The target is a DUF2267 domain-containing protein from Candidatus Binatus sp.

Target sequence: MNTVPHIVNVADQLKCSHPRAEGILRAVLHALRDGLDVDEAATIESSLPANIRTMWPRAAGKHPGLADLGDVGFLGRVHELAASPGDDETKRMVHVVMSVLMTAMAIPGDDRHAAWSALTHLPRASKMVWMKLFRAACFPVELYASDP

Starting binder sequence: MSEEELERFLRNKRRISGMAVSFTRQLLRKLQGPEADKFSDEEIQKLVDKEFEENKEKVAKADYDDLMEFLFDSSVKVGRKISDYLDKNR

Predicted starting complex, target first:
Amino acid sequence: MNTVPHIVNVADQLKCSHPRAEGILRAVLHALRDGLDVDEAATIESSLPANIRTMWPRAAGKHPGLADLGDVGFLGRVHELAASPGDDETKRMVHVVMSVLMTAMAIPGDDRHAAWSALTHLPRASKMVWMKLFRAACFPVELYASDP
Amino acid sequence: MSEEELERFLRNKRRISGMAVSFTRQLLRKLQGPEADKFSDEEIQKLVDKEFEENKEKVAKADYDDLMEFLFDSSVKVGRKISDYLDKNR
Repeated sequence: MNTVPHIVNVADQLKCSHPRAEGILRAVLHALRDGLDVDEAATIESSLPANIRTMWPRAAGKHPGLADLGDVGFLGRVHELAASPGDDETKRMVHVVMSVLMTAMAIPGDDRHAAWSALTHLPRASKMVWMKLFRAACFPVELYASDP
Repeated sequence: MSEEELERFLRNKRRISGMAVSFTRQLLRKLQGPEADKFSDEEIQKLVDKEFEENKEKVAKADYDDLMEFLFDSSVKVGRKISDYLDKNR
């Protein structure tokens, strides 16, 4: 189909080409998946819009890792996968991508009153998914860090 | 409430209060659009603080997952209140 609108949005905010924005979006999604357990990863994957969901899987033959990032952490993994020029740019990449993802995640309901009601009644597991994404946008290092 | 429980409450509040304000803001922008900007972060903070005060014991006793669920629930509750206010005062 046509270019994914979310890639265009990331490109506009990061002021980069569409191929570069796609690579950054994939890098953040893969780093996120690599840092989650199997159940969390499946929940997030199912909550993504279809055209972003196609970017979620890594190359065939890889198993989801139990935080196999070690000391690298989420931000370090994004830095590697996106070939980022530095820590500040990596944080900006994560912030932009996670903000786009938060906007793209669908909330059921025909109007905003129904949408607020749907959020109020989400299952606990779905609430945890929202919080993981939000925290990754705000505090990227903490997604994989020990509790302070 | 014991001194130990109060100390846990304050620690847990420090961990998530800023996130609650920020998440409330994001939800309001998503569902209300730019009209949400009529409500300042300071006003959101006051409502979030009220949610913490009304739930001191729950917050003090929360493990990490309970605390994340409270973060979500309080943000949605505060956001919904603000959204309802904005809709009534259009």

All structures and binding effects described here are computed, and none has been measured.

## Mutant 1

D84S+D87E is computed to be unfavorable relative to the starting design, our initial reference. Both substitutions lie in binder helix 4. D87 forms a salt bridge with target R112, whereas the longer E87 hydrogen-bonds to target H113 instead, and S84 gives up a marginal contact with that histidine. In helix 1, binder M19 and S22 also lose contact with target F134. The lost ion pair and packing may both contribute.

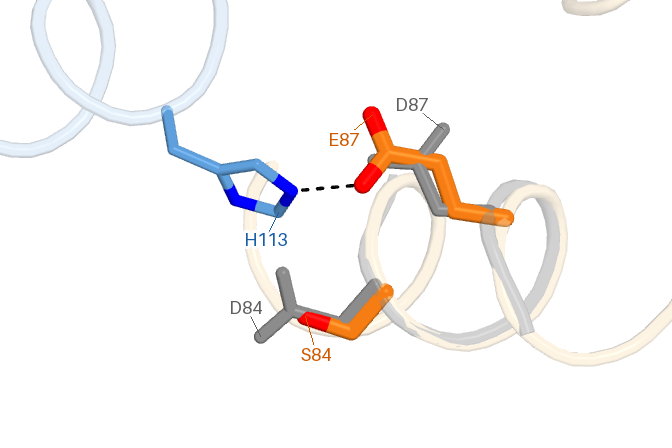
D84S+D87E near target H113, with the old binder superimposed on the new pose; old side chains are gray, new ones orange and target residues blue. Dashes in these pictures mark polar contacts in a single prediction; the description keeps to bonds found in a majority of the models.

## Mutant 2

With L27I+R90F, predicted affinity falls sharply. In the reference, L27 in binder helix 1 rests against target W116 and L119, and the terminal R90 lies near target R112. Removing that pairing of like charges might seem helpful, but the mutant cannot be placed reliably on the target. The old contacts do not explain so large an effect.

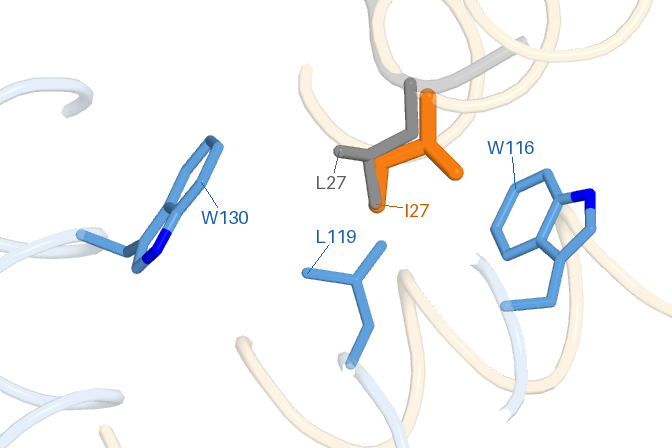
L27I, superimposed on the earlier design's pose, with target W116, L119 and W130.

## Mutant 3

F23L+D84S is predicted to be neutral. The ring of F23, in binder helix 1, reaches target M102, W130, M131 and F134, while the smaller leucine keeps only M131 and F134. S84 again has no stable partner. This hydrophobic patch apparently tolerates less coverage, and the reference stays unchanged.

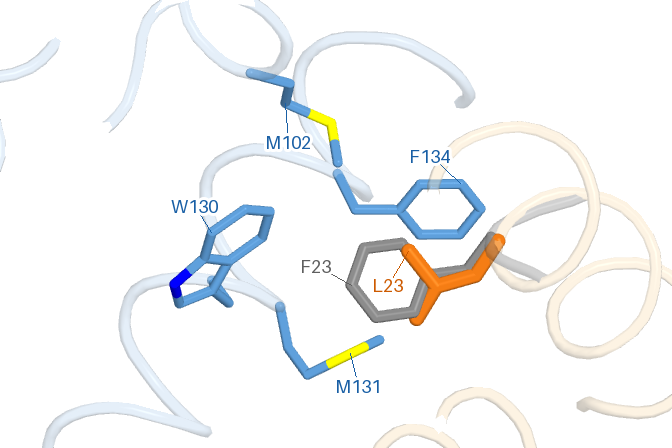
F23L with target M102, W130, M131 and F134.

## Mutant 4

F72A is computed to be strongly unfavorable. From binder helix 4, F72 nestles among target L119, L122, K127, W130 and M131. Alanine's methyl group cannot fill the same space, and no dependable binding pose emerges. Because this is a single substitution, it is good evidence that F72 anchors the modelled interface.

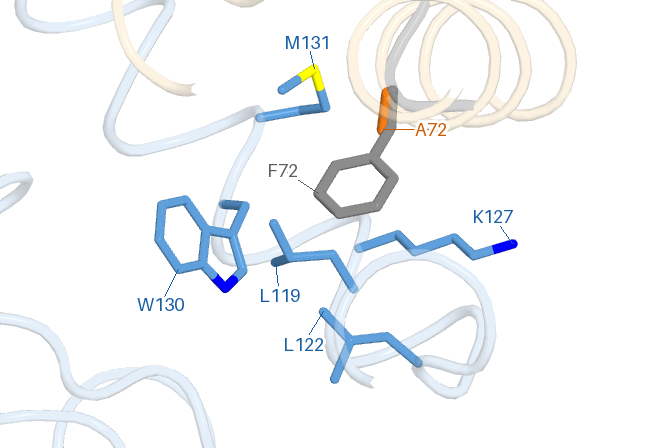
F72A, overlaid on the earlier design's pose, with target L119, L122, K127, W130 and M131.

## Mutant 5

F23V+L31I leaves predicted affinity essentially unchanged and is not retained. Binder V23 touches only target F134, a residue that binder L27 now also reaches. Further along helix 1, I31 preserves the leucine's contacts with target A115 and W116 and adds packing against I107 and R112, though the backbone hydrogen bond to R112 disappears. Gains and losses could be cancelling, but position 23 again looks more forgiving than position 72.

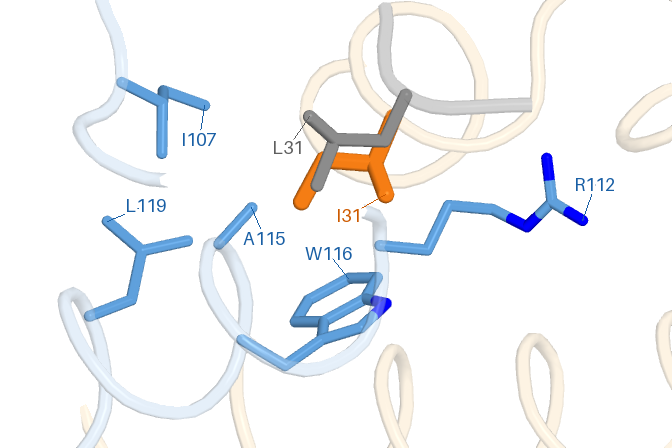
L31I with target I107, R112, A115, W116 and L119.

## Mutant 6

On its own, D87E is predicted to be neutral, so the reference keeps D87. This time the glutamate maintains the salt bridge to target R112, suggesting that either acidic side chain can serve. D84S also appeared in a neutral mutant, so the decline in mutant 1 may belong to the combination.

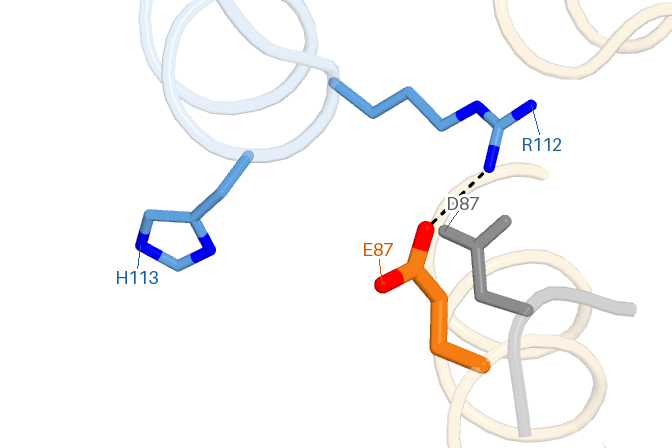
D87E with target R112 and H113.

## Mutant 7

Predicted affinity falls steeply with R80E. In binder helix 4, R80 lies against target W116 and S117 and hydrogen-bonds to T120. Arginine suits this mixed surface because it combines a long nonpolar stem with a hydrogen-bond-donating tip. Glutamate is shorter, oppositely charged and unable to donate that bond, and the mutant has no well-defined position on the target.

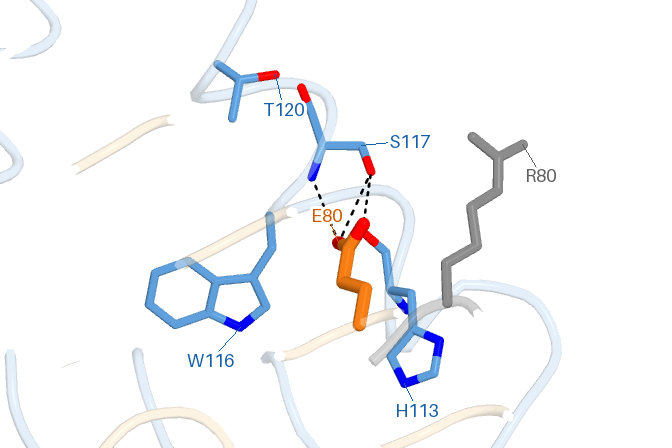
R80E with target H113, W116, S117 and T120.

## Mutant 8

R80L+R90D is predicted to be highly deleterious. Binder L80 contacts target H113 and W116 but loses S117 and the hydrogen bond to T120. D90 finds no lasting partner, although its charge complements target R112. The binder shifts, and its M19 leaves target F134, R135 and F139. The substitutions are not separated here, but the result suggests that a nonpolar side chain cannot replace R80.

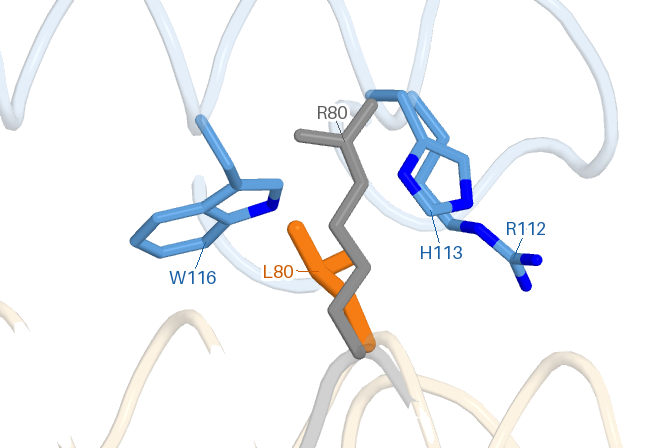
R80L with target R112, H113 and W116, the old binder superimposed on the new pose.

## Mutant 9

F72V+V76L is computed to be very unfavorable. These residues sit a turn apart on binder helix 4, with F72 in its hydrophobic pocket and V76 against target W116, L119 and T120. Shrinking one while enlarging the other yields no trustworthy model of the complex. Given F72A, losing the ring could be explanation enough, so we learn little about leucine at 76.

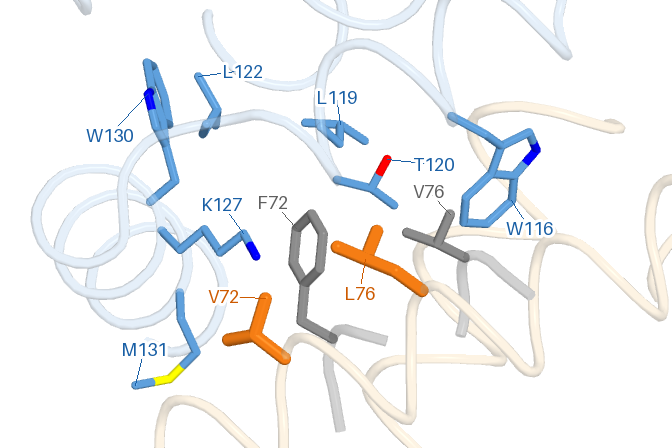
F72V+V76L with target W116, L119, T120, L122, K127, W130 and M131.

## Mutant 10

For D66M+E69P, predicted affinity falls a long way. Near the start of binder helix 4, D66 forms a salt bridge with target R124, and E69 pairs with both R124 and K127 while touching M128. The mutant removes both negative charges and introduces a proline, which can disrupt a helix. Either effect could account for its uncertain placement on the target.

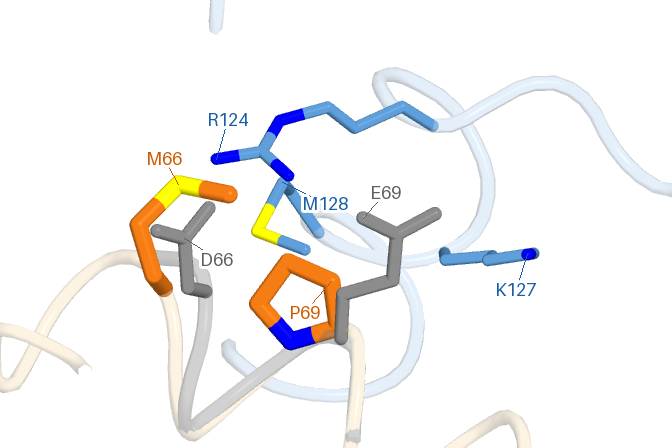
D66M+E69P, superimposed on the earlier design's pose, with target R124, K127 and M128.

## Mutant 11

V76T+R80M is predicted to be strongly deleterious. Binder T76, similar to valine in shape but more polar, keeps target W116 and T120 and loses L119. M80 touches only target H113, abandoning the arginine's partners, and the binder shifts. V76T may contribute, but every replacement tried at position 80 removes the group that donates a hydrogen bond to T120, a plausible common cause of their large predicted losses.

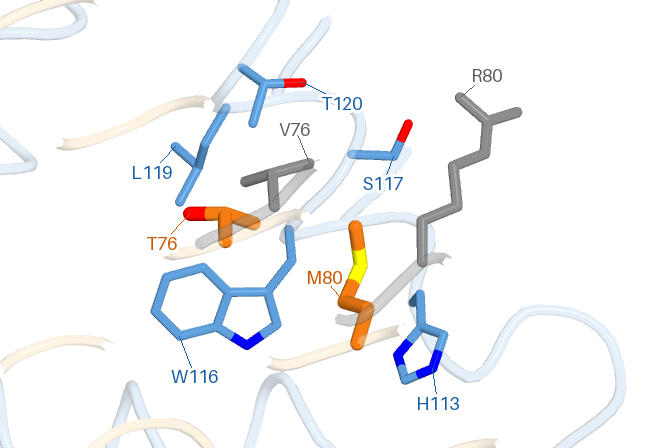
V76T+R80M with target H113, W116, S117, L119 and T120.

## Mutant 12

L27I+Q32V is computed to make little difference and is set aside. Binder I27 stays against target W116 and trades L119 for W130. Where binder Q32 lies against target R112, valine only grazes R112 and W116. Since isoleucine is tolerated here, suspicion for mutant 2 moves toward R90F or that particular pairing.

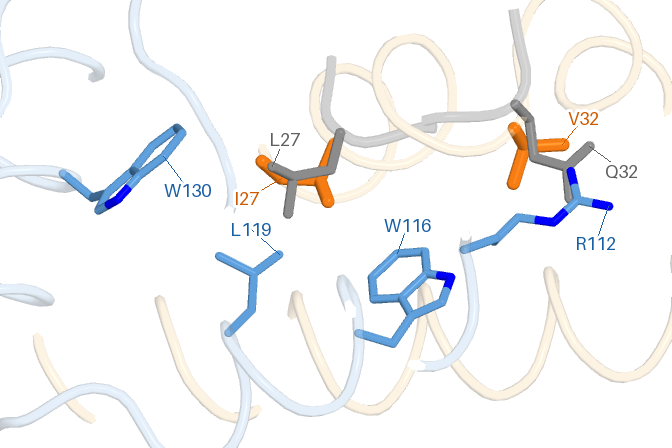
L27I+Q32V with target R112, W116, L119 and W130.

## Mutant 13

With Q32N+K50E, predicted affinity rises, and this mutant becomes the reference. At the end of binder helix 1, the shorter N32 keeps the contact with target R112 and adds a hydrogen bond to W116. Binder M68 also gains contact with target R135. Position 50, in helix 3, makes no persistent target contact as either lysine or glutamate. The new hydrogen bond is a tempting explanation, but K50E could act through overall charge or the binder's fold, so neither can take sole credit.

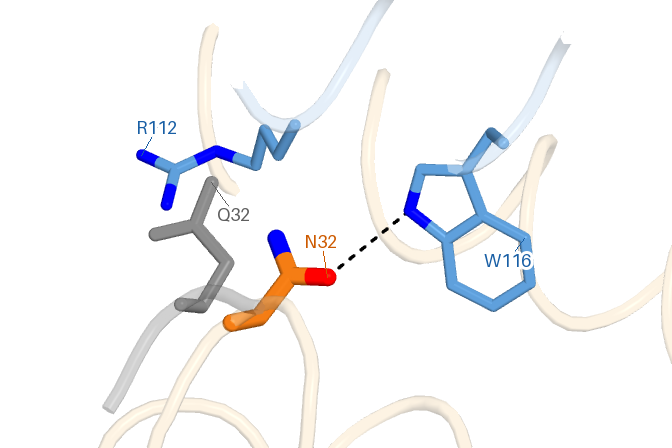
Q32N with target R112 and W116.

## Mutant 14

D65L+L71F is computed to be unfavorable against the new reference. Both sites are in binder helix 4, and position 65 only skims target R124 and M128 before and after. F71 keeps the leucine's contact with target M131 and extends to F134, but binder M68 loses M131. The ring may crowd its neighbor, or removing an acid near R124 may be costly.

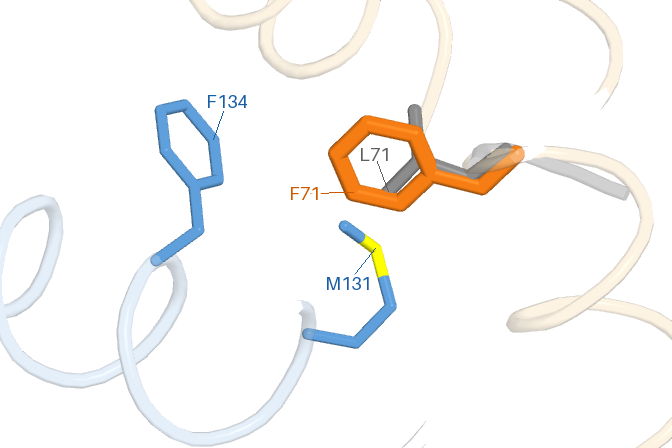
L71F with target M131 and F134.

## Mutant 15

M19F+L31F, both in binder helix 1, is predicted to be deleterious. F19 keeps target F134 and exchanges R135 for F139. F31 retains target I107, A115 and W116, adds L119 and R112, and makes a backbone hydrogen bond to R112. However, binder N32 loses its bond to target W116, and binder M68 and V76 lose target R135 and T120, respectively. The larger rings may gain local packing at the expense of the fit elsewhere.

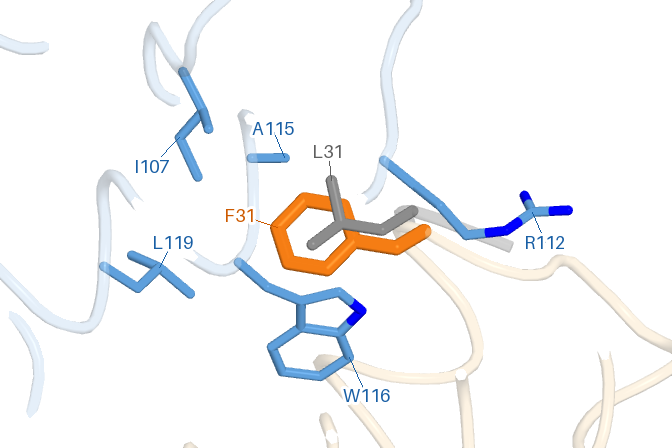
L31F with target I107, R112, A115, W116 and L119.

## Mutant 16

Q26F is predicted to be beneficial and is carried forward. In the reference, Q26 in binder helix 1 only brushes target M102 and F134, whereas phenylalanine settles against M102 and W130. Covering this nonpolar surface with a ring probably suits it better than offering a polar amide. The gain comes even though the hydrogen bond from binder N32 to target W116 is lost, so that bond appears dispensable here.

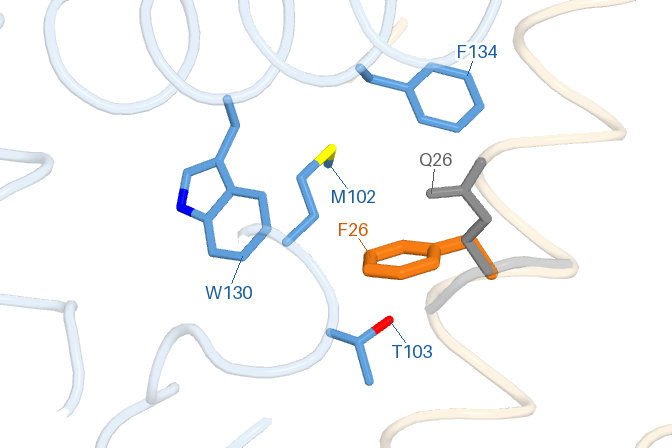
Q26F with target M102, T103, W130 and F134.

## What the predictions favor

The best design overall carries Q26F+Q32N+K50E. Its predicted affinity is far above that of the starting design, and its interface is modelled with confidence.

Final binder sequence: MSEEELERFLRNKRRISGMAVSFTRFLLRKLNGPEADKFSDEEIQKLVDEEFEENKEKVAKADYDDLMEFLFDSSVKVGRKISDYLDKNR

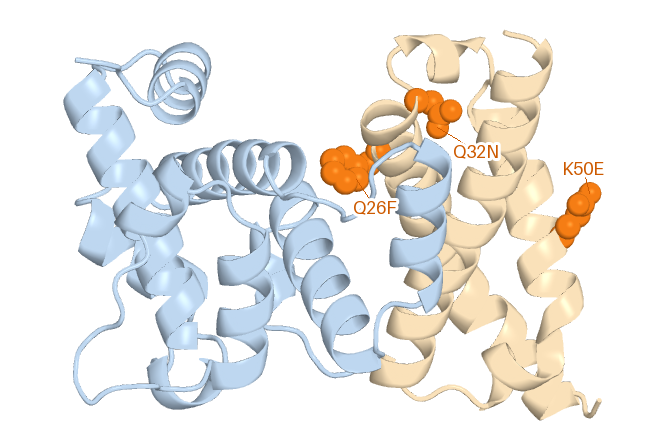
The whole final complex, with the target pale blue, the binder pale orange and the side chains of Q26F+Q32N+K50E as orange spheres.

The predictions favor a binder that covers the target's hydrophobic surface with helices 1 and 4. The clearest requirements lie on helix 4: a large aromatic at 72, among target L119, L122, W130 and M131, and arginine at 80, lying against target W116 and bonding to T120. Between them, valine at 76 is the safest choice, although its replacements were never tested alone.

On helix 1, the predictions favor phenylalanine at 26, against target M102 and W130. Position 23 tolerates smaller hydrophobic residues, and 27 and 31 accept leucine or isoleucine, at least in the combinations tried. N32 and E50 are supported only as a pair.

Around this core, binder D66, E69 and D73 complement target R124 and K127, and either acid at 87 can pair with target R112. Binder K30 hydrogen-bonds to the target backbone at M102, T103 and M105, though its importance is untested.

The predictions argue against shrinking F72, replacing R80 with an acidic or nonpolar residue, or removing the acids at 66 and 69 while introducing proline. They also discourage adding bulk indiscriminately: mutants with phenylalanine at 19 and 31, at 71 or at 90 all lose predicted affinity, whereas the ring at 26 helps where a polar side chain left nonpolar target surface poorly covered.